# Tuning a minibinder against a ChrR-like cupin

The target is a ChrR-like cupin domain-containing protein from Micromonosporaceae, and the sequence here may be just one domain of it.

Target sequence: MDRLTMLDSAEIDRLPWWPVPGCPGVAAKDLWSAGDQHDALISYRPGCCTPGRPHLTAHQHIWVVAGSAMIAGRTAAAGSYLHVPPRTAHPITAGPQGCLLLQIHRPLPHGGEHPPTLG

The starting design is a 94-residue helical minibinder: MLTELEKELLKVILKVKKESPKAFSILAKALFEEFKEDKKIRKAYKKYLKSGDADEFLEKVIEKNAEVVFQYLKQLAFFYNLDLKEFREFKEKV

Backbone model:
């Protein structure tokens, strides 16, 4: 049984930023994980980008916490939400003030092309 | 000396090198930039670039700070869509 997790702003501030390899000016801060699931803050300096390679089985949910970003050919300002289905490219380029994203990554279970069904 | 968990991390990264050489080179360069103030790590990285054998370099960076190495691998796997069974299994242990 999973336990409730809460981080206040001071606790989040103390978590480390980890550079994203191959993406200068982009860093991630892990908030929570369980198995292949994870939630992170992603910080982009102005104009910096990530490739947004398609994930085979994962859904991602992305909230723009601050700043703005170009995502999938659209500008997303703070308060924007994006759902990225599996097999969907989603390159991200930060706007002129940079951006801070909350990213929620939810892969489907591994075990074939479809999740196992019991009923 | 590497702990047992650190030896497992090394094996996972060597699997990445085998299965995804381009992604591995990105990881290796990021680890070099993180630890390049360490003379032994600089020398091991140069040997890797010449020979293609990354074992010594990876052992030294893991010994220096395995947590940083793991975090960089996790970020690489996520942003470059690396879906390796061995890495998924390793994450369950940490």
């Amino acid at each position: 049984m999973d336990r409730l997790t809460m981080l206040d702003s001071a606790e989040i501030d103390r978590l480390p930023w980890w550079p994203v390899p191959g993406c200068p000016g982009v860093a991630a801060k892990d908030l929570w994980s369980a198995g292949d699931q994870h939630d992170a803050l992603i910080s982009y300096r102005p104009g910096c980008c990530t490739p947004g390679r398609p994930h085979l089985t994962a859904h991602q949910h992305i909230w723009v916490v601050a700043g703005s970003a170009m995502i999938a050919g659209r500008t997303a300002a703070a308060g924007s939400y994006l759902h990225v289905p599996p097999r969907t490219a989603h390159p991200i380029t930060a706007g002129p003030q940079g951006c801070l994203l909350l990213q929620i990554h939810r892969p489907l279970p591994h075990g074939g092309e479809h999740p196992p069904t019991l009923g | 000396m590497l702990t047992e968990l650190e030896k497992e991390l090394l094996k996972v990264i060597l699997k990445v090198k085998k299965e995804s050489p381009k992604a591995f080179s990105i990881l290796a360069k990021a680890l070099f930039e993180e630890f390049k103030e360490d003379k032994k790590i600089r020398k091991a990285y140069k040997k890797y670039l010449k020979s293609g054998d990354a074992d010594e370099f990876l052992e030294k960076v893991i010994e220096k700070n395995a947590e940083v190495v793991f975090q960089y691998l996790k970020q690489l796997a996520f942003f470059y869509n690396l879906d390796l069974k061995e890495f998924r299994e390793f994450k369950e242990k940490v």

The site on the target combines a loop running from Trp18 to Cys23, strand residues such as Asp30, His38, Ile42 and His105, and another loop from Pro51 to His55. The binder meets it mainly with helix 5. Every structure and binding outcome here is computed, not measured. Each trial makes one or more swaps in the working design, the best so far, and is compared with it.

## 1. Q71N/Y72K

Does Q71N/Y72K make the binder less effective? Yes, far less, by prediction. In helix 5 of the binder, Gln71 rests against the target's Trp18, while Tyr72 covers Trp18, Pro19 and Pro21. The variant has no reliable pose. Trading an aromatic ring for a charge may suit this nonpolar surface poorly, but the trial cannot separate the swaps.

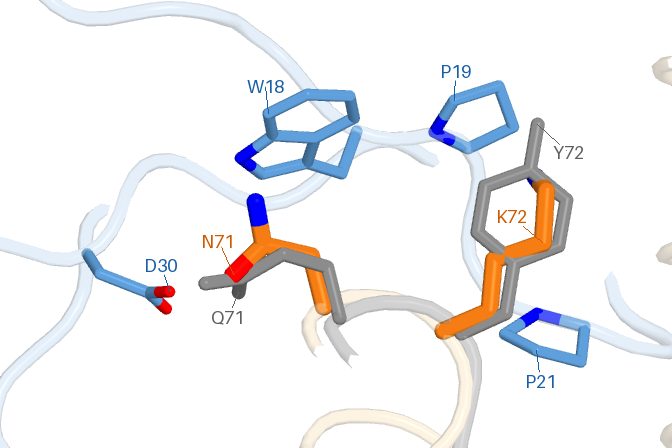
Q71N/Y72K near the target's Trp18, Pro19, Pro21 and Asp30, with old side chains gray, new ones orange and target residues blue. Dashes in these pictures mark polar contacts in a single prediction; a bond that most other predictions lack is treated as absent in the text.

## 2. E92H

Would the binder hold on more firmly with E92H? No, the predicted hold is about as firm as before. Neither glutamate nor histidine at this helix 6 position keeps a steady contact with the target, so Glu92 stays.

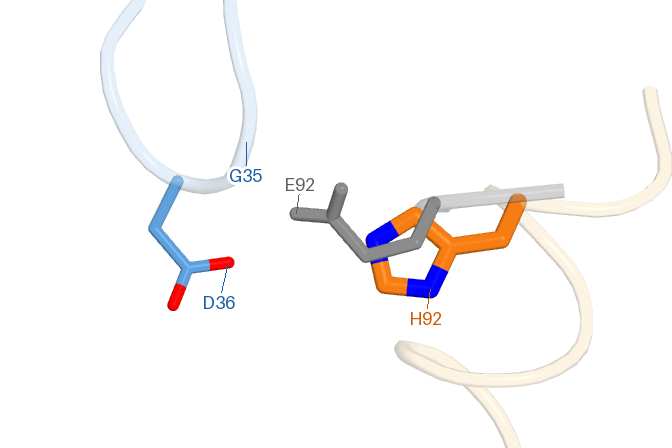
E92H with the target's Gly35 and Asp36.

## 3. Q75I

Does Q75I affect binding? It doesn't appear to in the model. The binder's Gln75, in helix 5, only grazes the target, whereas isoleucine settles against Trp18, Val20 and Pro21. Elsewhere, the binder's Asn81 gains the target's His55, but its Leu76 loses Pro21. The gains and loss may cancel, and Gln75 remains.

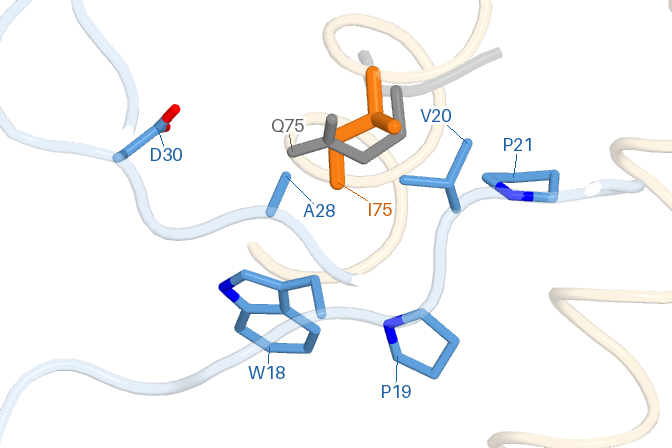
Q75I beside the target's Trp18 to Pro21, Ala28 and Asp30.

## 4. Q71H

Is the binder less effective with Q71H? Yes, it is predicted to be. The binder's Gln71 lies against the target's Trp18, and with histidine there the model finds no dependable pose. A rigid ring may fit less easily than a flexible amide.

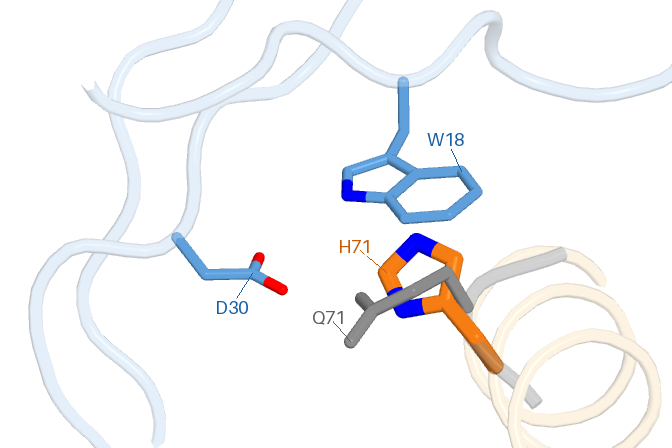
Q71H near the target's Trp18 and Asp30.

## 5. E92K

Would E92K give a firmer grip? No, the computed grip is much the same. Lysine reverses the charge at binder position 92 but, like glutamate, makes no lasting contact with the target. The swap is left behind.

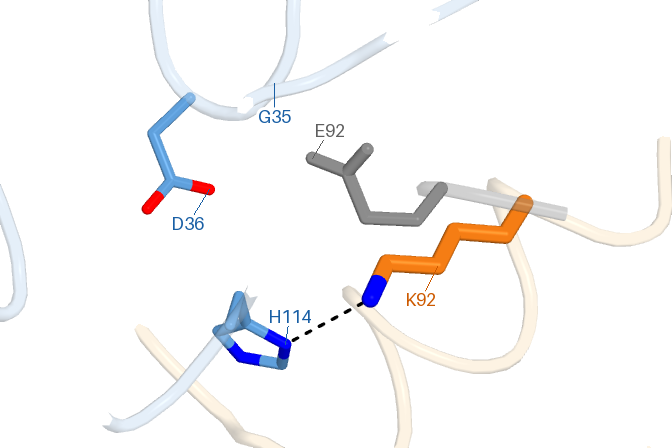
E92K with the target's Gly35, Asp36 and His114.

## 6. F79H

Does F79H change how the binder binds? It seems to: predicted binding improves. Phe79, in the binder's helix 5, contacts the target's Val20, Ile42 and Thr50, while histidine keeps only Val20. Losing contacts does not explain a gain, though a smaller, more polar side chain may sit more comfortably here. His79 joins the working design.

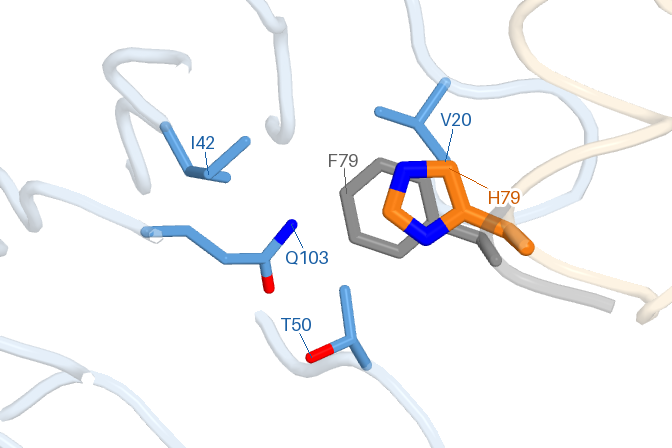
F79H among the target's Val20, Ile42, Thr50 and Gln103.

## 7. H79Q

Does H79Q make the binder less effective? No, it is predicted to be about equally effective. Glutamine keeps the contact with the target's Val20 and adds Thr50. The tie suggests that binder position 79 suits a polar side chain of moderate size, ring or not. His79 stays.

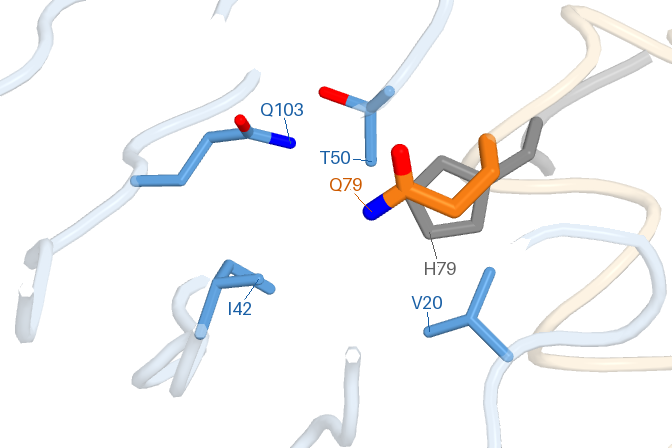
H79Q among the target's Val20, Ile42, Thr50 and Gln103.

## 8. Q71H

With His79 in place, would Q71H tighten the binder's hold? No, the predicted hold is looser. This time the binder's His71 has a pose, touching the target's Trp18 as glutamine does and adding a hydrogen bond to it. The contacts don't account for the loss, but histidine has now lowered the prediction on two backgrounds.

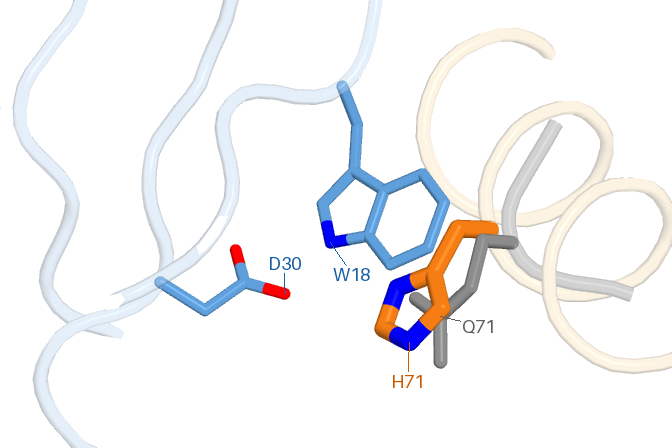
Q71H beside the target's Trp18 and Asp30.

## 9. Q75G

Does Q75G matter for binding? It seems to: modelled binding weakens. In the working design, the binder's Gln75 leans on the target's Trp18, while glycine merely brushes Pro21. Glycine removes the side chain and tends to destabilize helices, and either effect could explain why it falls short where isoleucine did not.

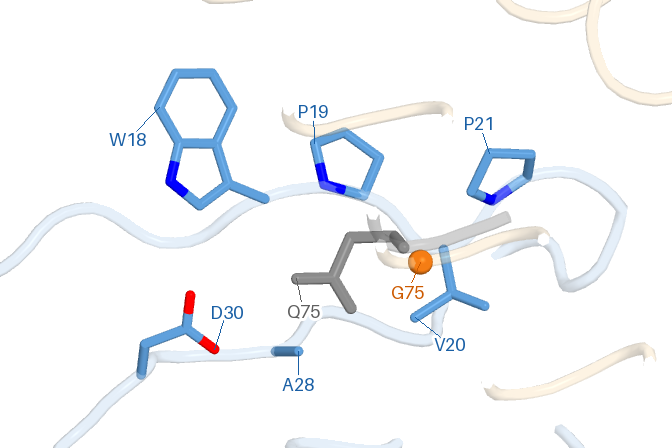
Q75G beside the target's Trp18 to Pro21, Ala28 and Asp30.

## 10. N81A

Is the binder less effective with N81A? No, it is predicted to be far more effective. Asn81, in the binder's loop after helix 5, hydrogen bonds to the target's His55 and the backbone of Pro54. Alanine gives up those bonds and nestles against Arg53 and His55.

The binder's Tyr80 loses touch with Arg53, but the backbone of its Phe78 gains a hydrogen bond to His55. The smaller side chain may let the main chain approach this target loop more favorably. Ala81 is carried forward.

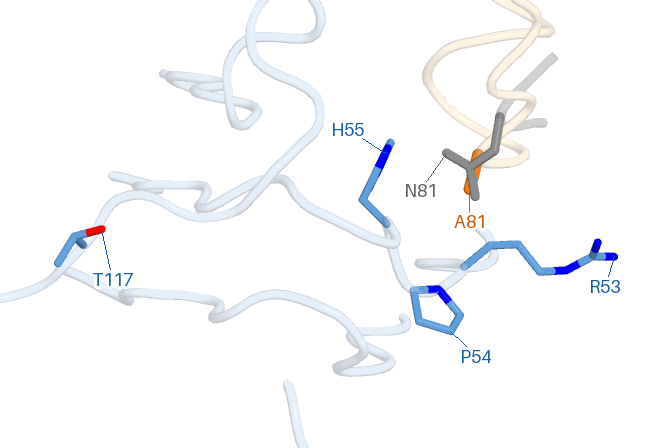
N81A by the target's Arg53, Pro54, His55 and Thr117.

## 11. Y72F/A81F

Would the binder hold on more firmly with Y72F/A81F? No, far less firmly in the model. The binder's Phe72 keeps the target's Trp18 and Pro19 but loses Pro21, and Phe81 touches Arg53 and His55 as alanine did.

The binder's Phe78 loses both its packing and its backbone bond with His55, and Tyr80 trades Pro51 for Arg53. A new hydrogen bond from the binder's Gln75 to the target's Asp30 does not compensate. Crowding at position 81 is plausible, but neither swap is tested alone.

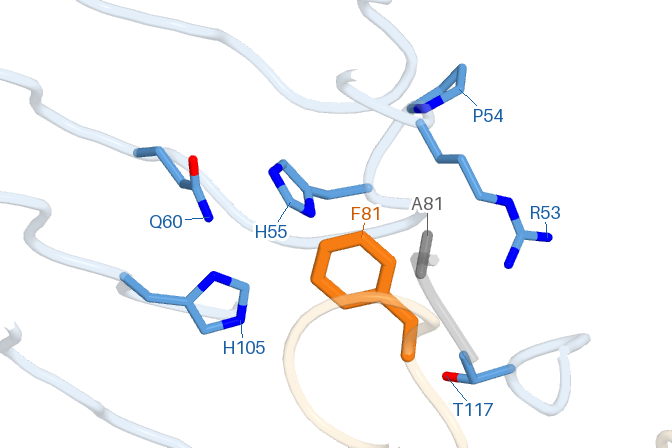
A81F with the target's Arg53 to His55, Gln60, His105 and Thr117.

## 12. D83L

Does D83L affect binding? It seems to: predicted binding weakens sharply. Asp83, in the binder's loop, hardly reaches the target's His110. Leucine finds nonpolar partners in the target's Leu56 and Pro116, but the backbone bond from the binder's Phe78 to His55 disappears. The new packing may pull the loop out of a better position.

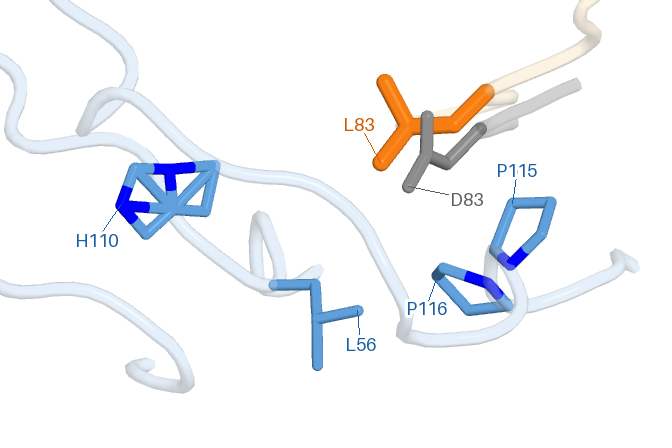
D83L near the target's Leu56, His110, Pro115 and Pro116.

## 13. V68I

Does V68I leave the binder less effective? No, the prediction is about level. Both side chains at this helix 5 position lie against the target's Trp18. The extra carbon brings no new partner, and Val68 stays.

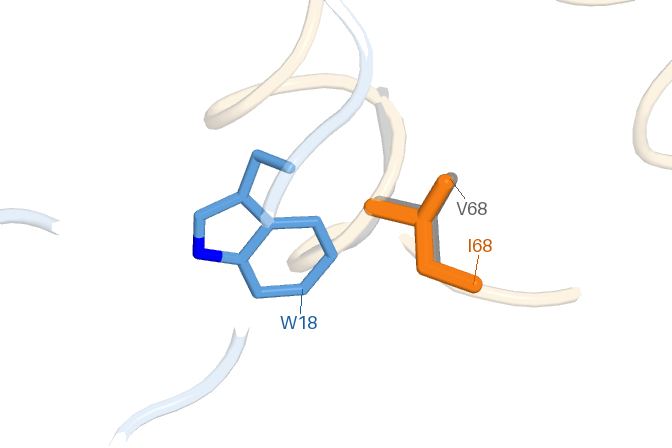
V68I beside the target's Trp18.

## 14. Q71N

Would Q71N alone strengthen the hold? No, the expected hold is about the same. The shorter amide still meets the target's Trp18, which the binder's Glu67 and Gln75 now touch too. This points toward Y72K as the trouble in trial 1, although the background has since changed. Gln71 is retained.

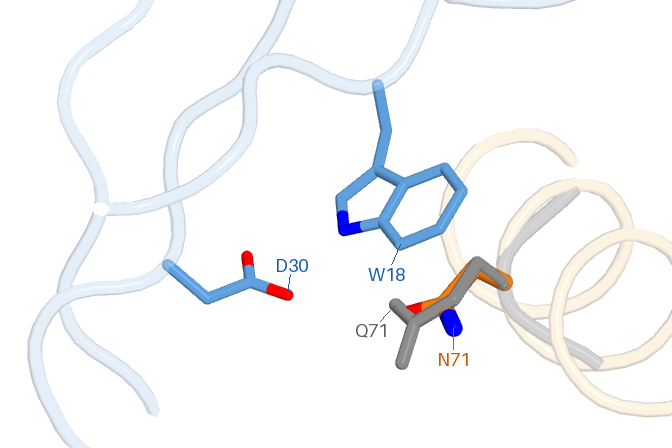
Q71N near the target's Trp18 and Asp30.

## 15. Y80F

Does Y80F alter binding? Not noticeably, by prediction. Tyr80, at the end of the binder's helix 5, hydrogen bonds to the backbone of the target's Pro21 and rests on Pro51. Phenylalanine loses the bond, keeps Pro51 and picks up Cys23. The hydroxyl looks dispensable, but with no gain, Tyr80 stays.

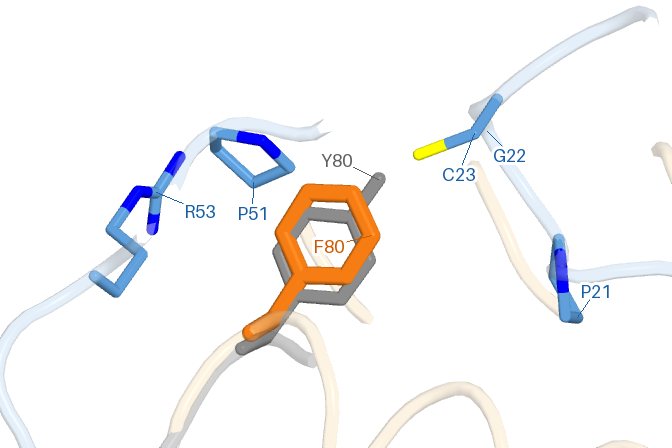
Y80F among the target's Pro21 to Cys23, Pro51 and Arg53.

## 16. K22E/A23L

Does K22E/A23L make the binder less effective? No, the model finds it more effective. Lys22 and Ala23, in the binder's helix 2, have no steady target contact. Glu22 forms a salt bridge with the target's Arg53, which Leu23 just skims. The binder's Tyr80 also regains Arg53, and its Gln75 touches Trp18.

Placing a negative charge near arginine is a plausible source of the gain, though neither swap is isolated. Both enter the working design.

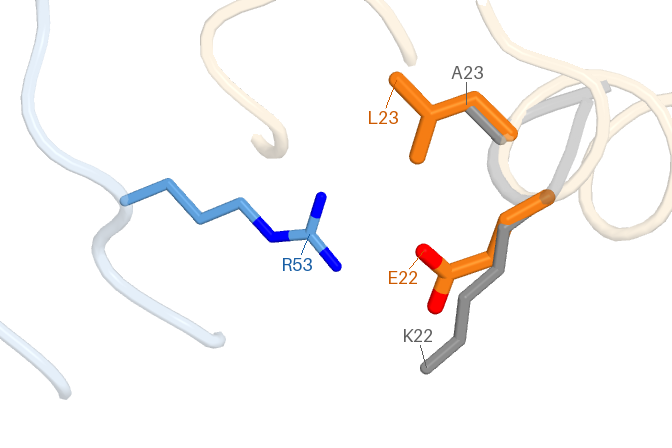
K22E/A23L beside the target's Arg53.

## 17. D53K/F78L

Would the binder grip more firmly with D53K/F78L? No, about as firmly as before, by prediction. Binder position 53, in a loop, has no steady target contact either way. The binder's Phe78 lies among the target's His38, His55, Gln60, Gln103 and His105. Leucine keeps only His38 and His105, plus the backbone bond to His55, which may matter more than the ring's full reach. Neither swap is kept.

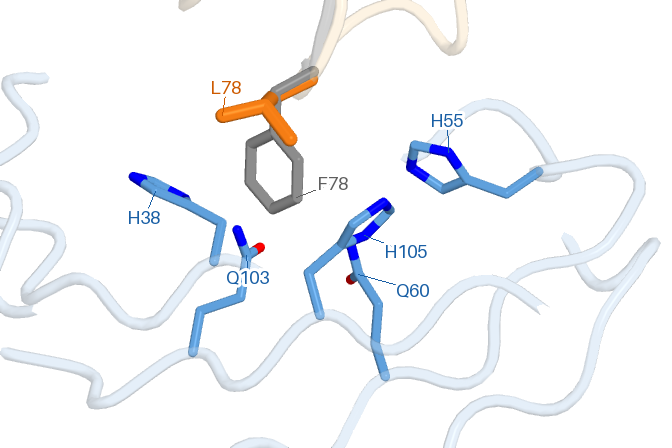
F78L among the target's His38, His55, Gln60, Gln103 and His105.

## 18. I26M/Y80F

Does I26M/Y80F affect binding? It doesn't appear to in the model. In the binder's helix 2, methionine shifts the contact at position 26 from the target's Pro21 to Gly22. Phe80 again lacks the bond to Pro21 but keeps Pro51 and Arg53 and adds Gly22 and Cys23, while the binder's Gln75 gains Val20. These look like even trades, and the working design is unchanged.

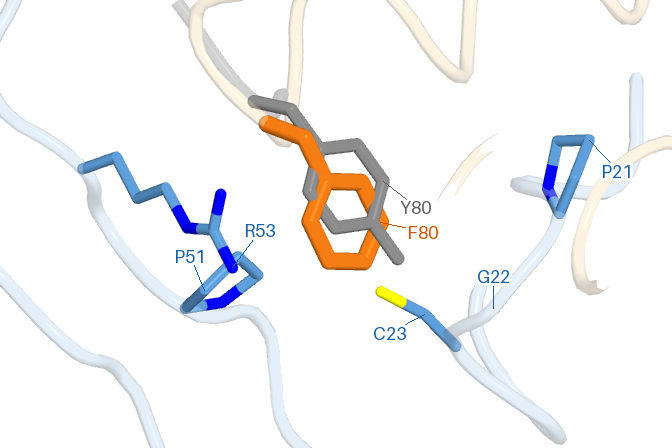
Y80F with the target's Pro21 to Cys23, Pro51 and Arg53.

## 19. Y80T/R88Y

Is the binder less effective with Y80T/R88Y? Yes, predicted binding is far weaker. The binder's Thr80 makes a backbone hydrogen bond to the target's His55 but gives up tyrosine's contacts with Pro21, Pro51 and Arg53. In helix 6, Arg88 meets the target's Asp36 and His110, while Tyr88 meets Gly35 and Asp36.

The binder's Ala81 also loses Arg53 and His55, and its Lys91 loses a salt bridge to Asp36, although its Gln75 gains a hydrogen bond to Asp30. Losing either the ring at 80 or the charge at 88 could be responsible.

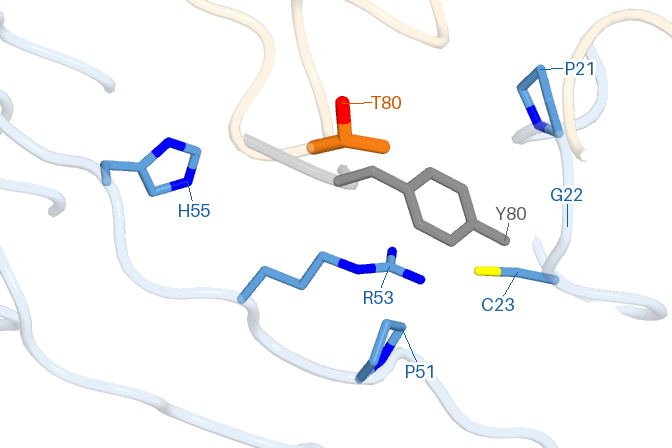
Y80T with the target's Pro21 to Cys23, Pro51, Arg53 and His55.

## What this target wants

The best design comes from trial 16 and carries K22E/A23L/F79H/N81A. It is predicted to bind far better than the start, with a confidently modelled interface.

Final sequence: MLTELEKELLKVILKVKKESPELFSILAKALFEEFKEDKKIRKAYKKYLKSGDADEFLEKVIEKNAEVVFQYLKQLAFHYALDLKEFREFKEKV

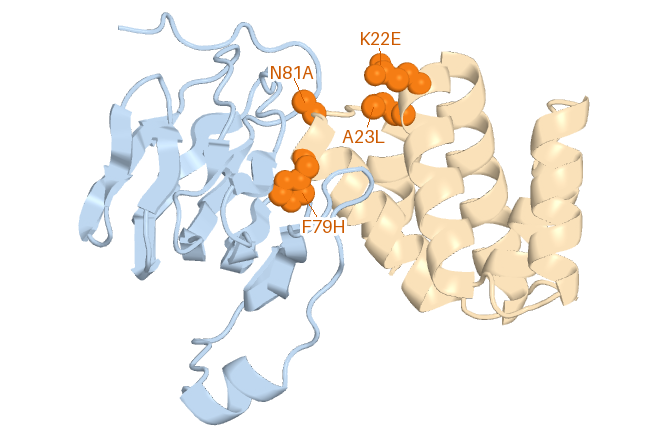
The final complex, with the target pale blue, the binder pale orange and side chains that differ from the start as orange spheres.

The predictions favor covering the target's Trp18 to Pro21 loop with largely nonpolar side chains, here the binder's Ile26, Ala30, Val68, Tyr72 and Leu76. Valine or isoleucine serves at binder position 68, an amide at 71, and glutamine or isoleucine at 75. Histidine at 71 and glycine at 75 are disfavored, and both variants that replace Tyr72 fare badly, though each carries another swap.

Farther along the binder, the predictions favor a hydrophobic residue at 78, histidine or glutamine at 79, an aromatic ring at 80 and a small alanine at 81. The backbone bond from binder position 78 to the target's His55 appears with the largest gain and vanishes in two steep losses, so it looks worth protecting. Avoid leucine at 83, and be wary of bulk at 81.

Around the edges, the favored design pairs opposite charges: the binder's Glu22, introduced together with Leu23, faces the target's Arg53, its Lys74 meets Asp30, and its Arg88 and Lys91 flank Asp36. Throughout, the predictions give little reward for extra contacts alone, and seem to favor side chains that let helix 5 and the following loop sit well against the target.